# Editing a minibinder against an SGNH hydrolase-type esterase domain

A tyrosine on one of the target's helices marked this site, lying beneath the first helix of a 76-residue minibinder. The target was an SGNH hydrolase-type esterase domain-containing protein from a Microscillaceae bacterium. All structures and binding effects described here were computed, not measured.

Target sequence: MSVLVVGVSDMSYNTGNGYASYPNIEKIRNAQRKAAFRAGCAFWDLYEAMGGANSMPSWVFAKPVALASRDFTHFTAPGAQLVSEMLYNAILTEYDEYNALFN

Starting binder: QPLLDLLVDALASPDDAPPASAASDDPDDPDNLVASAIIIDLKRNGGKIRIVRSAGKSEEDVEEATEEKIAAFRAQ

Structure prediction before any mutation:
């Protein structure tokens, strides 16, 4: 299996009483996972890797540096680095063939 | 690490970064499910990465659209 699908991140918005994930995020994640497996691909669940429901505010307000932008949608450079390291480690763990080709 | 650099670039780009979904939860807009995904081919040319967008009115529509995008990616 040589193709990997990375799903959506959490995305939140200001409800007026705090922040909440958009209600459709988990539906979209489930759809992406089913599509990946039906196509014979691996799936990496970014939404869960970042902490699942309502996780984006923790990334935006992270200390000492923000891991996501104040749009509650996009990663900052430090956040992108962290996500990429988690994904890279997952690839190394599951895809020995790839690791042998580049190490 | 070349792969790690590719992943960081894909995830940090504000123009191409995958938003979780379309910006609307409007119940009167039946096309308010828009999903981004990153598709990675780990075997060819040090890795091939593409951000795809899929849209639909339901979870099943997004699933079908995503599967079509994966198939198109593999055919390139």
């Amino acid at each position: 299996m040589s193709v990997l699908v990375v799903g959506v991140s959490d995305m939140s918005y200001n409800t007026g009483n705090g922040y909440a994930s958009y209600p459709n995020i988990e539906k979209i994640r489930n759809a992406q996972r089913k599509a990946a497996f039906r196509a014979g691909c691996a799936f990496w669940d970014l939404y869960e890797a970042m902490g699942g429901a309502n996780s984006m505010p923790s990334w935006v307000f992270a200390k000492p540096v923000a891991l996501a932008s104040r749009d509650f949608t996009h990663f900052t450079a430090p956040g992108a680095q962290l996500v990429s390291e988690m994904l890279y480690n997952a690839i190394l763990t599951e895809y020995d063939e790839y690791n042998a080709l580049f190490n | 690490q070349p792969l790690l650099d590719l992943l960081v670039d894909a995830l940090a780009s504000p123009d191409d970064a995958p938003p979780a979904s379309a910006a609307s939860d409007d119940p009167d807009d039946p096309d308010n499910l828009v999903a981004s995904a990153i598709i990675i081919d780990l075997k060819r040319n040090g890795g091939k990465i593409r951000i795809v967008r899929s849209a639909g009115k339901s979870e099943e529509d997004v699933e079908e659209a995503t599967e079509e995008k994966i198939a198109a990616f593999r055919a390139q």

The binder's first helix lay against that tyrosine, Tyr88, and nearby Ser84. Its strand paired with the target strand around Leu4 and Val6, and its third helix ran along the target helix bearing Ala31, Ala35 and Arg38. Each trial edited the current lead, initially this starting binder, and edits were carried forward only where stated.

## Trial 1

With A20R/A35Q/R74Q, the binder was predicted to bind less avidly. Arg74, in the third helix, had packed against target Val3 and hydrogen-bonded to the backbone of target Ala39; the shorter Gln74 only grazed them. In the strand, Gln35 added target Val8 to alanine's contact with Ile28, while Arg20 in the second helix hardly reached the target. The lost hydrogen bond was a plausible cause, though no edit was isolated.

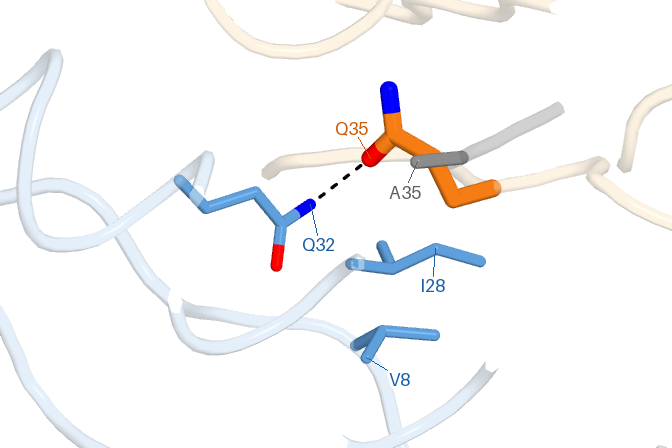
A35Q beside target Val8, Ile28 and Gln32, with the old side chain gray, the new one orange and target residues blue. Dashes in these pictures mark polar contacts in a single prediction; the text counts only contacts that most of the models share.

## Trial 2

Predicted binding for E67A was about equal to that of the current lead. Glu67, in the third helix, had formed a salt bridge with target Arg38, which alanine cannot do. The binder's Glu64 formed one instead, suggesting that neighboring acids could cover for each other.

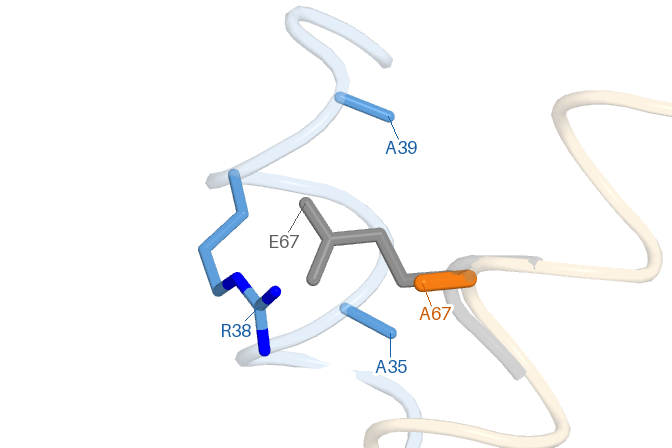
E67A near target Ala35, Arg38 and Ala39.

## Trial 3

What A20P produced in the model was essentially unaltered binding. Ala20 had only brushed target Val8, Ser9 and Met11, and proline made no lasting contact, so there was apparently little to lose.

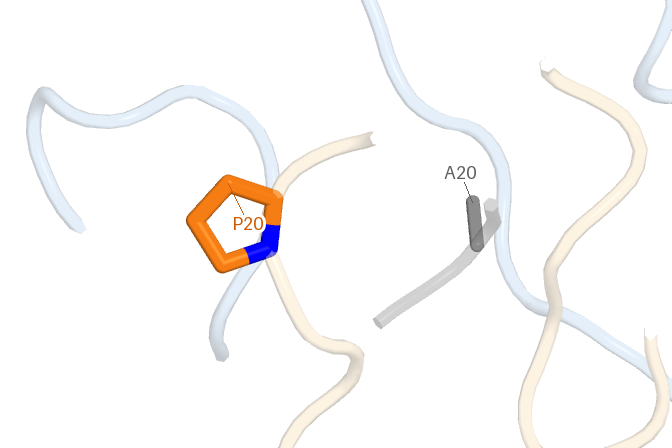
A20P, with the old binder laid onto the new pose and no target residue close enough to draw.

## Trial 4

With I38P, the binder was expected to bind far less avidly. Ile38 had packed against target Val6 and shared a backbone hydrogen bond with it, whereas the variant could not be placed reliably on the target. Proline lacks an amide hydrogen and fits poorly within a sheet, so it probably disrupted the strand pairing.

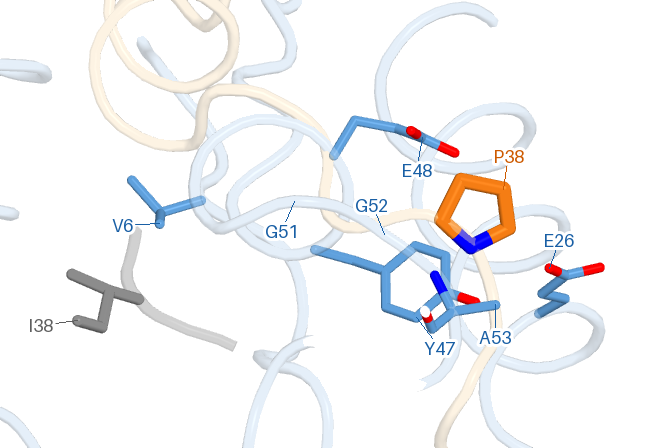
I38P, with the variant laid onto the earlier design's pose, near target Val6, Glu26 and Tyr47.

## Trial 5

Computed binding for K43Y was worse than that of the current lead. Lys43, in the loop after the strand, had touched target Ser2 and formed a salt bridge with Glu97. Tyrosine kept the Ser2 contact and added target Tyr95, but this packing seemingly did not make up for the lost charge.

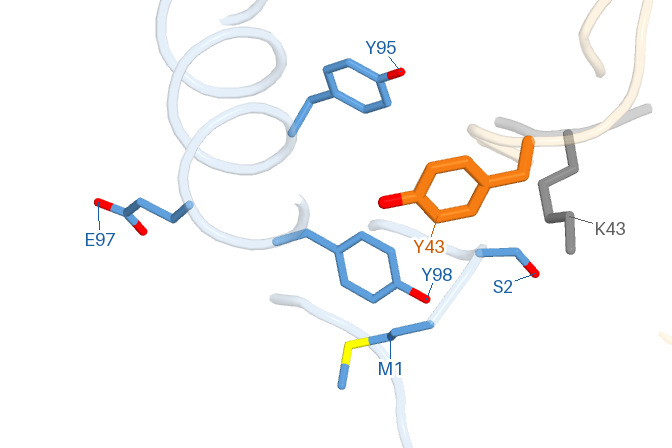
K43Y near target Ser2, Tyr95 and Glu97.

## Trial 6

Q1D/L33Q/R74L produced weaker predicted binding. At the binder's N-terminus, Asp1 hydrogen-bonded to target Tyr88, which glutamine had merely grazed. In the strand, Gln33 traded leucine's packing on target Asn24 and Ile28 for a hydrogen bond to Asn24 and contact with Tyr22. Leu74 packed against target Met1 and Val3 but could not hydrogen-bond to Ala39. New polar contacts thus did not guarantee a better design.

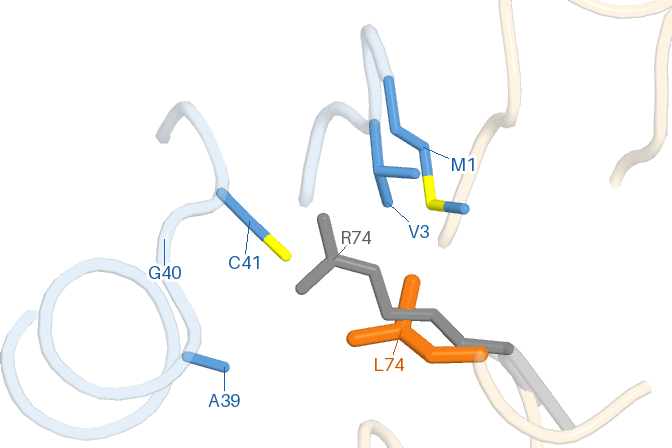
R74L near target Met1, Val3 and Ala39.

## Trial 7

With Q1W/L7I/A20R, the modelled binder held the target less tightly. Trp1 settled against target Tyr88 and Ile91, but the binder's Leu3 lost both contacts, as though displaced. In the first helix, Ile7 kept leucine's packing on target Ser84 and Leu87 while losing Tyr88 and the hydrogen bond to Ser84. Arg20 again made little contact. Either the bulky tryptophan or the β-branched isoleucine might have unsettled this helix.

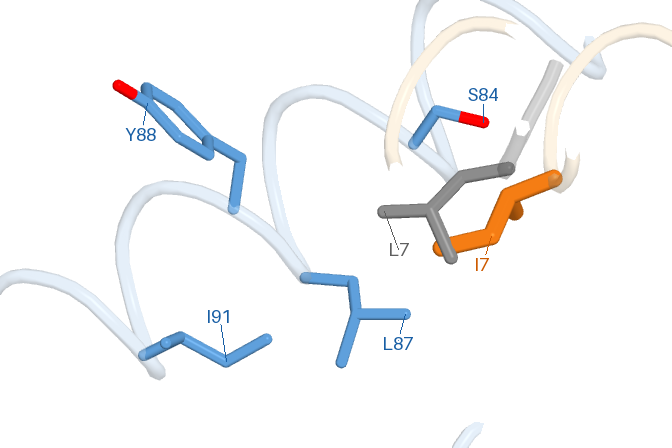
L7I beside target Ser84, Leu87, Tyr88 and Ile91.

## Trial 8

Predicted binding for T66K was far worse than that of the current lead. Both threonine and lysine packed against target Ala35 from the third helix, so the contacts did not explain the drop. A long, charged side chain may have been hard to accommodate where two helices met closely.

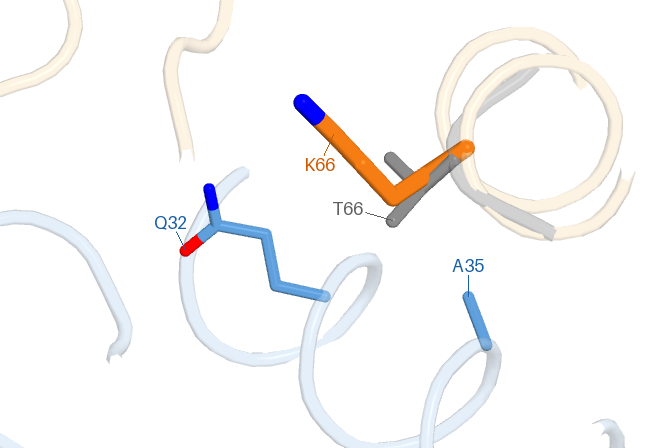
T66K beside target Gln32 and Ala35.

## Trial 9

What D25G/A37I/V62L produced was tighter predicted binding, and it became the current lead. In the strand, Ile37 packed against target Val5 and Gln32, which alanine had scarcely reached. In the third helix, Leu62 kept valine's contact with target Ala31 and added Ile28. Loop position 25 had no stable contact before or after.

Elsewhere, the binder's Ala17 gained a hydrogen bond to target His74, and its Ser21 to the backbone of Val6 and Gly7, while its Ser36 lost one to Gln32. Larger hydrophobic side chains plausibly filled spare room, but the credit belonged to the three edits together.

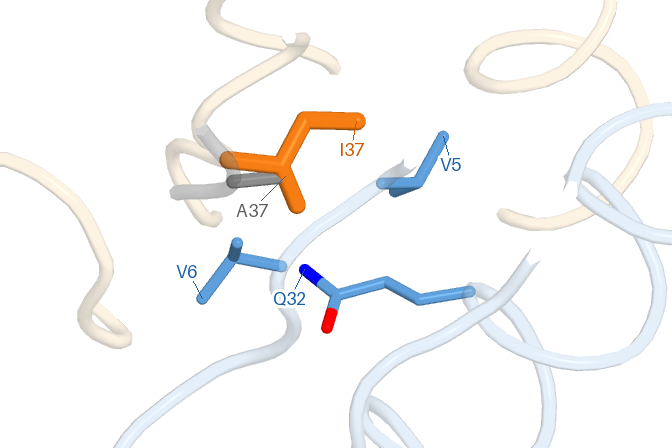
A37I beside target Val5, Val6 and Gln32.

## Trial 10

With R74H, the binder was predicted to bind less avidly. Histidine kept arginine's contact with target Val3 but lost Cys41 and the hydrogen bond to the Ala39 backbone; some contacts around binder residues 17 to 21 also disappeared. This single edit supported the idea that position 74 needed a long hydrogen-bond donor.

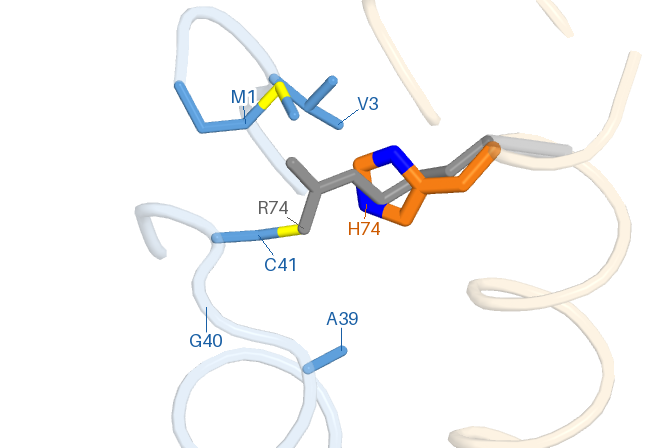
R74H near target Val3, Ala39 and Cys41.

## Trial 11

Computed binding for L3H/P30I/I40L fell below that of the current lead. Leu3 had packed against target Tyr88 and Ile91, whereas the more polar histidine held no contact, and the binder's Leu7 lost Tyr88 too. Loop residue Ile30 lost proline's faint touch on target Asn24 and Lys27. Leu40 preserved both packing and strand pairing with target Leu4, leaving the loosened first helix as the likeliest explanation.

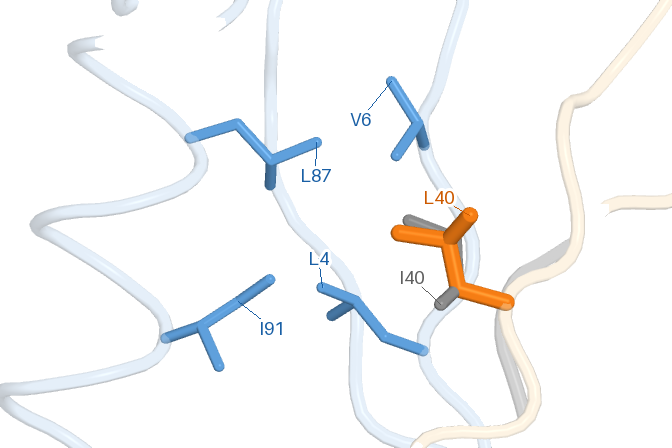
I40L near target Leu4, Val6, Leu87 and Ile91.

## Trial 12

A71K left predicted binding about where it was. Ala71, in the third helix, had made no consistent contact, and lysine reached target Ala39. This extra touch, with no charge pairing, apparently added little.

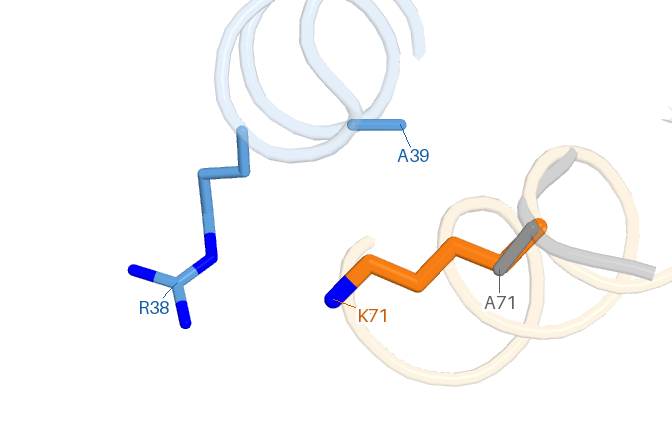
A71K near target Arg38 and Ala39.

## Trial 13

With I39V/E67A/R74K, the binder was expected to bind much as before. In the strand, Val39 only skimmed target Val3 and Leu4, as isoleucine had. Ala67 gave up the salt bridge to target Arg38, and the binder's Glu64 again stepped in. Lys74 lost target Val3 but kept Cys41 and the hydrogen bond to Ala39, suggesting that another long, basic side chain could do arginine's job.

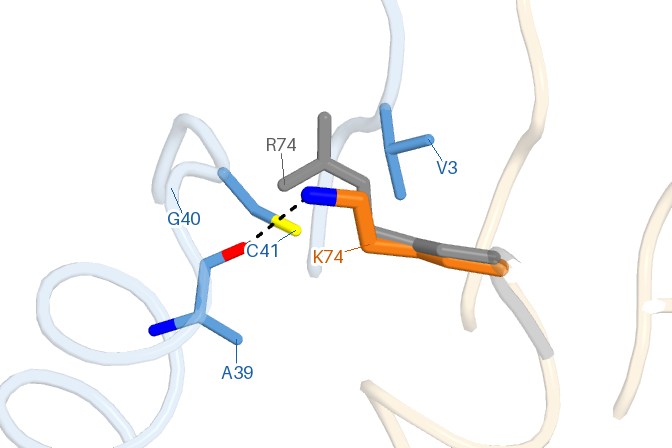
R74K near target Val3, Ala39 and Cys41.

## Trial 14

Predicted binding for D16F was better than that of the current lead, which it replaced. Asp16, in the loop after the first helix, had made no lasting contact, whereas phenylalanine packed against target Leu46. The surrounding segment also shifted, releasing target Thr73 and His74: the binder's Pro18 met Val8, its Ala22 made a backbone hydrogen bond to Asn24, and its Ala23 met Tyr22. The aromatic ring probably anchored the loop on a hydrophobic spot unsuited to aspartate.

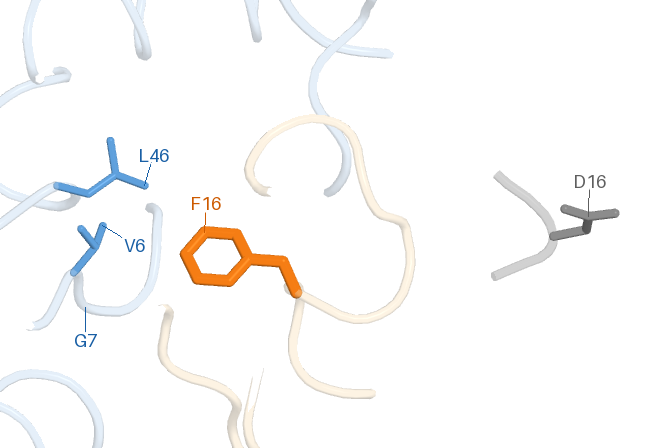
D16F near target Val6, Gly7 and Leu46, with the old binder laid onto the new pose.

## Trial 15

What K43R/A71K/R74K produced in the model was practically unchanged binding. Arg43 added target Val3 to lysine's contact with Ser2, and Lys71 again reached target Ala39. Lys74 retained arginine's contacts, including the backbone hydrogen bond. Both exchanges between basic residues preserved charge and reach, which fitted the outcome.

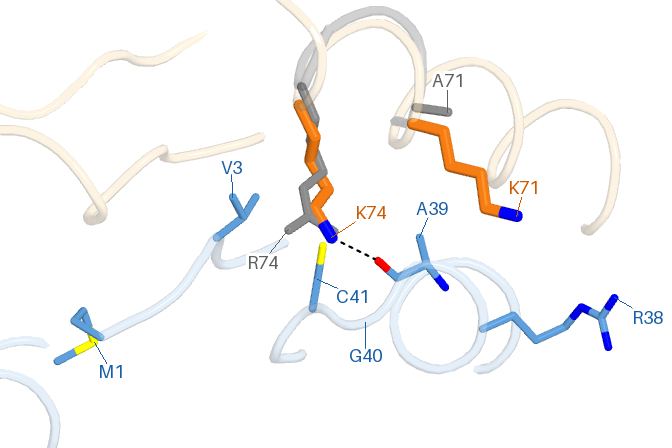
R74K and A71K near target Val3, Arg38, Ala39 and Cys41.

## Trial 16

With A35L/E67A/I70V, the binder was predicted to bind far less avidly. Leu35 added target Gln32 to alanine's contact with Ile28. In the third helix, Val70 kept target Val5 and Ala39 but exchanged Ala35 for Cys41. Ala67 lost the salt bridge to target Arg38, this time without a substitute. Since E67A had been tolerated earlier, crowding at binder position 35 or thinner packing at 70 was suspect, but the contacts did not settle it.

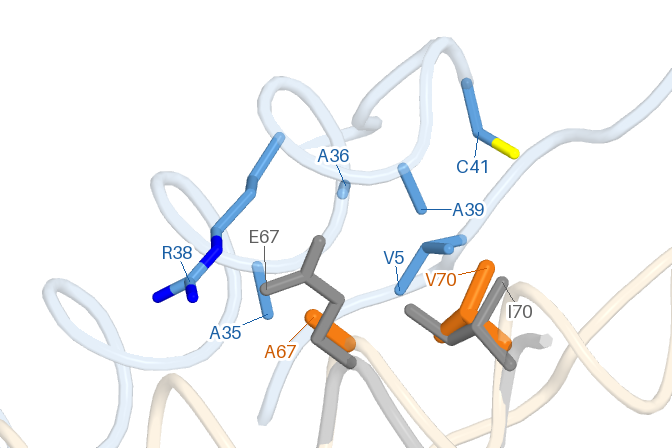
I70V and E67A near target Val5, Ala35, Arg38 and Ala39.

## Trial 17

Computed binding for L11K was worse than that of the current lead. Leu11, in the first helix, had packed against target Val83 and Ser84; lysine only brushed Phe75 and Ala80. The binder's Leu3 and Leu4 also lost target Tyr88, suggesting that a charge on this hydrophobic face loosened the whole helix.

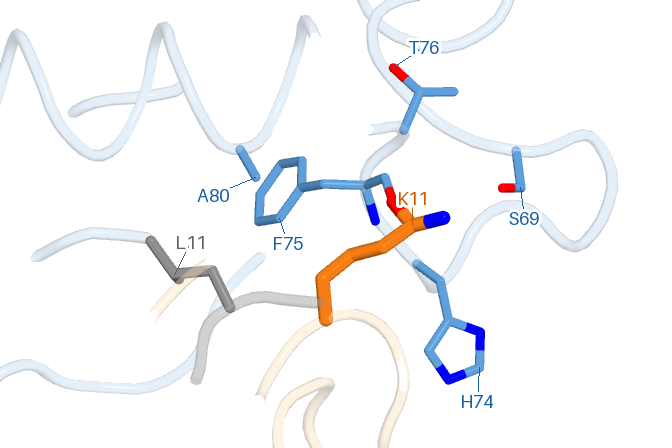
L11K near target Phe75 and Ala80, with the old binder laid onto the new pose.

## Trial 18

A71K, now tried alone on the lead containing Phe16, produced essentially unaltered predicted binding. Lysine once more touched target Ala39 where alanine had not, with no evident benefit.

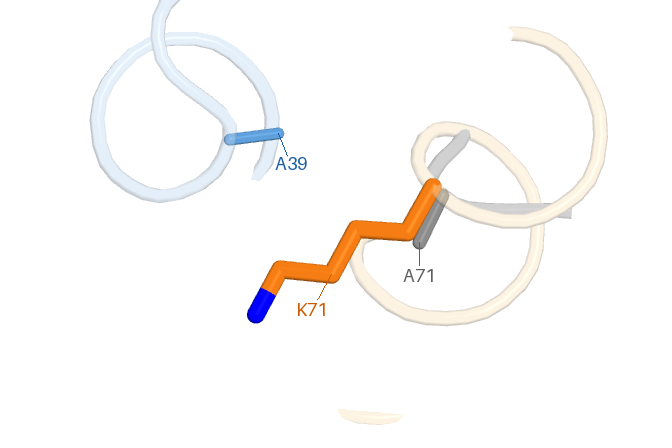
A71K beside target Ala39.

## The resulting design

The best design came from trial 14 and carried D16F/D25G/A37I/V62L. It was predicted to bind far better than the starting binder, with a confidently modelled interface.

Final binder: QPLLDLLVDALASPDFAPPASAASGDPDDPDNLVASIIIIDLKRNGGKIRIVRSAGKSEEDLEEATEEKIAAFRAQ

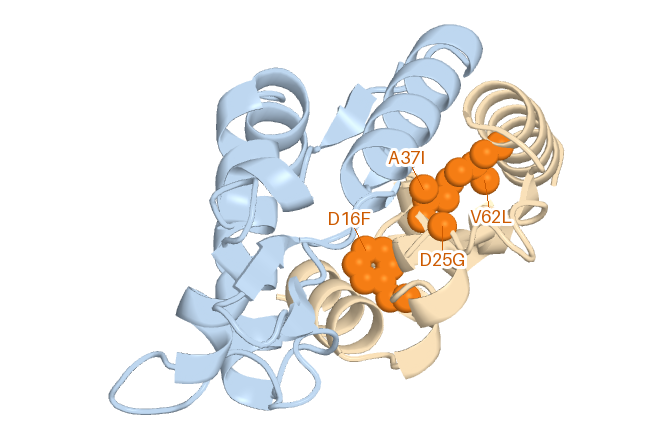
The whole final complex, with the target pale blue, the binder pale orange and side chains that differ from the start as orange spheres.

## What this target wants

The predictions favored a hydrophobic face on the binder's first helix, with Leu3, Leu4, Leu7, Val8 and Leu11 covering the target helix around Ser84 and Tyr88. They also favored an intact strand, with Ile38, Ile40 and Leu42 pairing with target Val6, Leu4 and Ser2. Predicted gains came with an aromatic ring at binder position 16 against target Leu46, and with larger aliphatic residues at 37 and 62, introduced together with Gly25.

Binder position 74 did best with arginine or lysine, able to hydrogen-bond to the target's Ala39 backbone, and position 43 with a basic residue. Target Arg38 paired with binder Glu63 and Glu67, though Glu67 alone was dispensable. Proline at binder position 20 and lysine at 71 made little difference.

The predictions argued against proline at binder position 38, lysine at 11 or 66, tyrosine at 43 and histidine at 74. Larger residues at 35, and replacements for Leu3 or Leu7, appeared only in combinations that fared worse, so they warranted caution without being individually ruled out.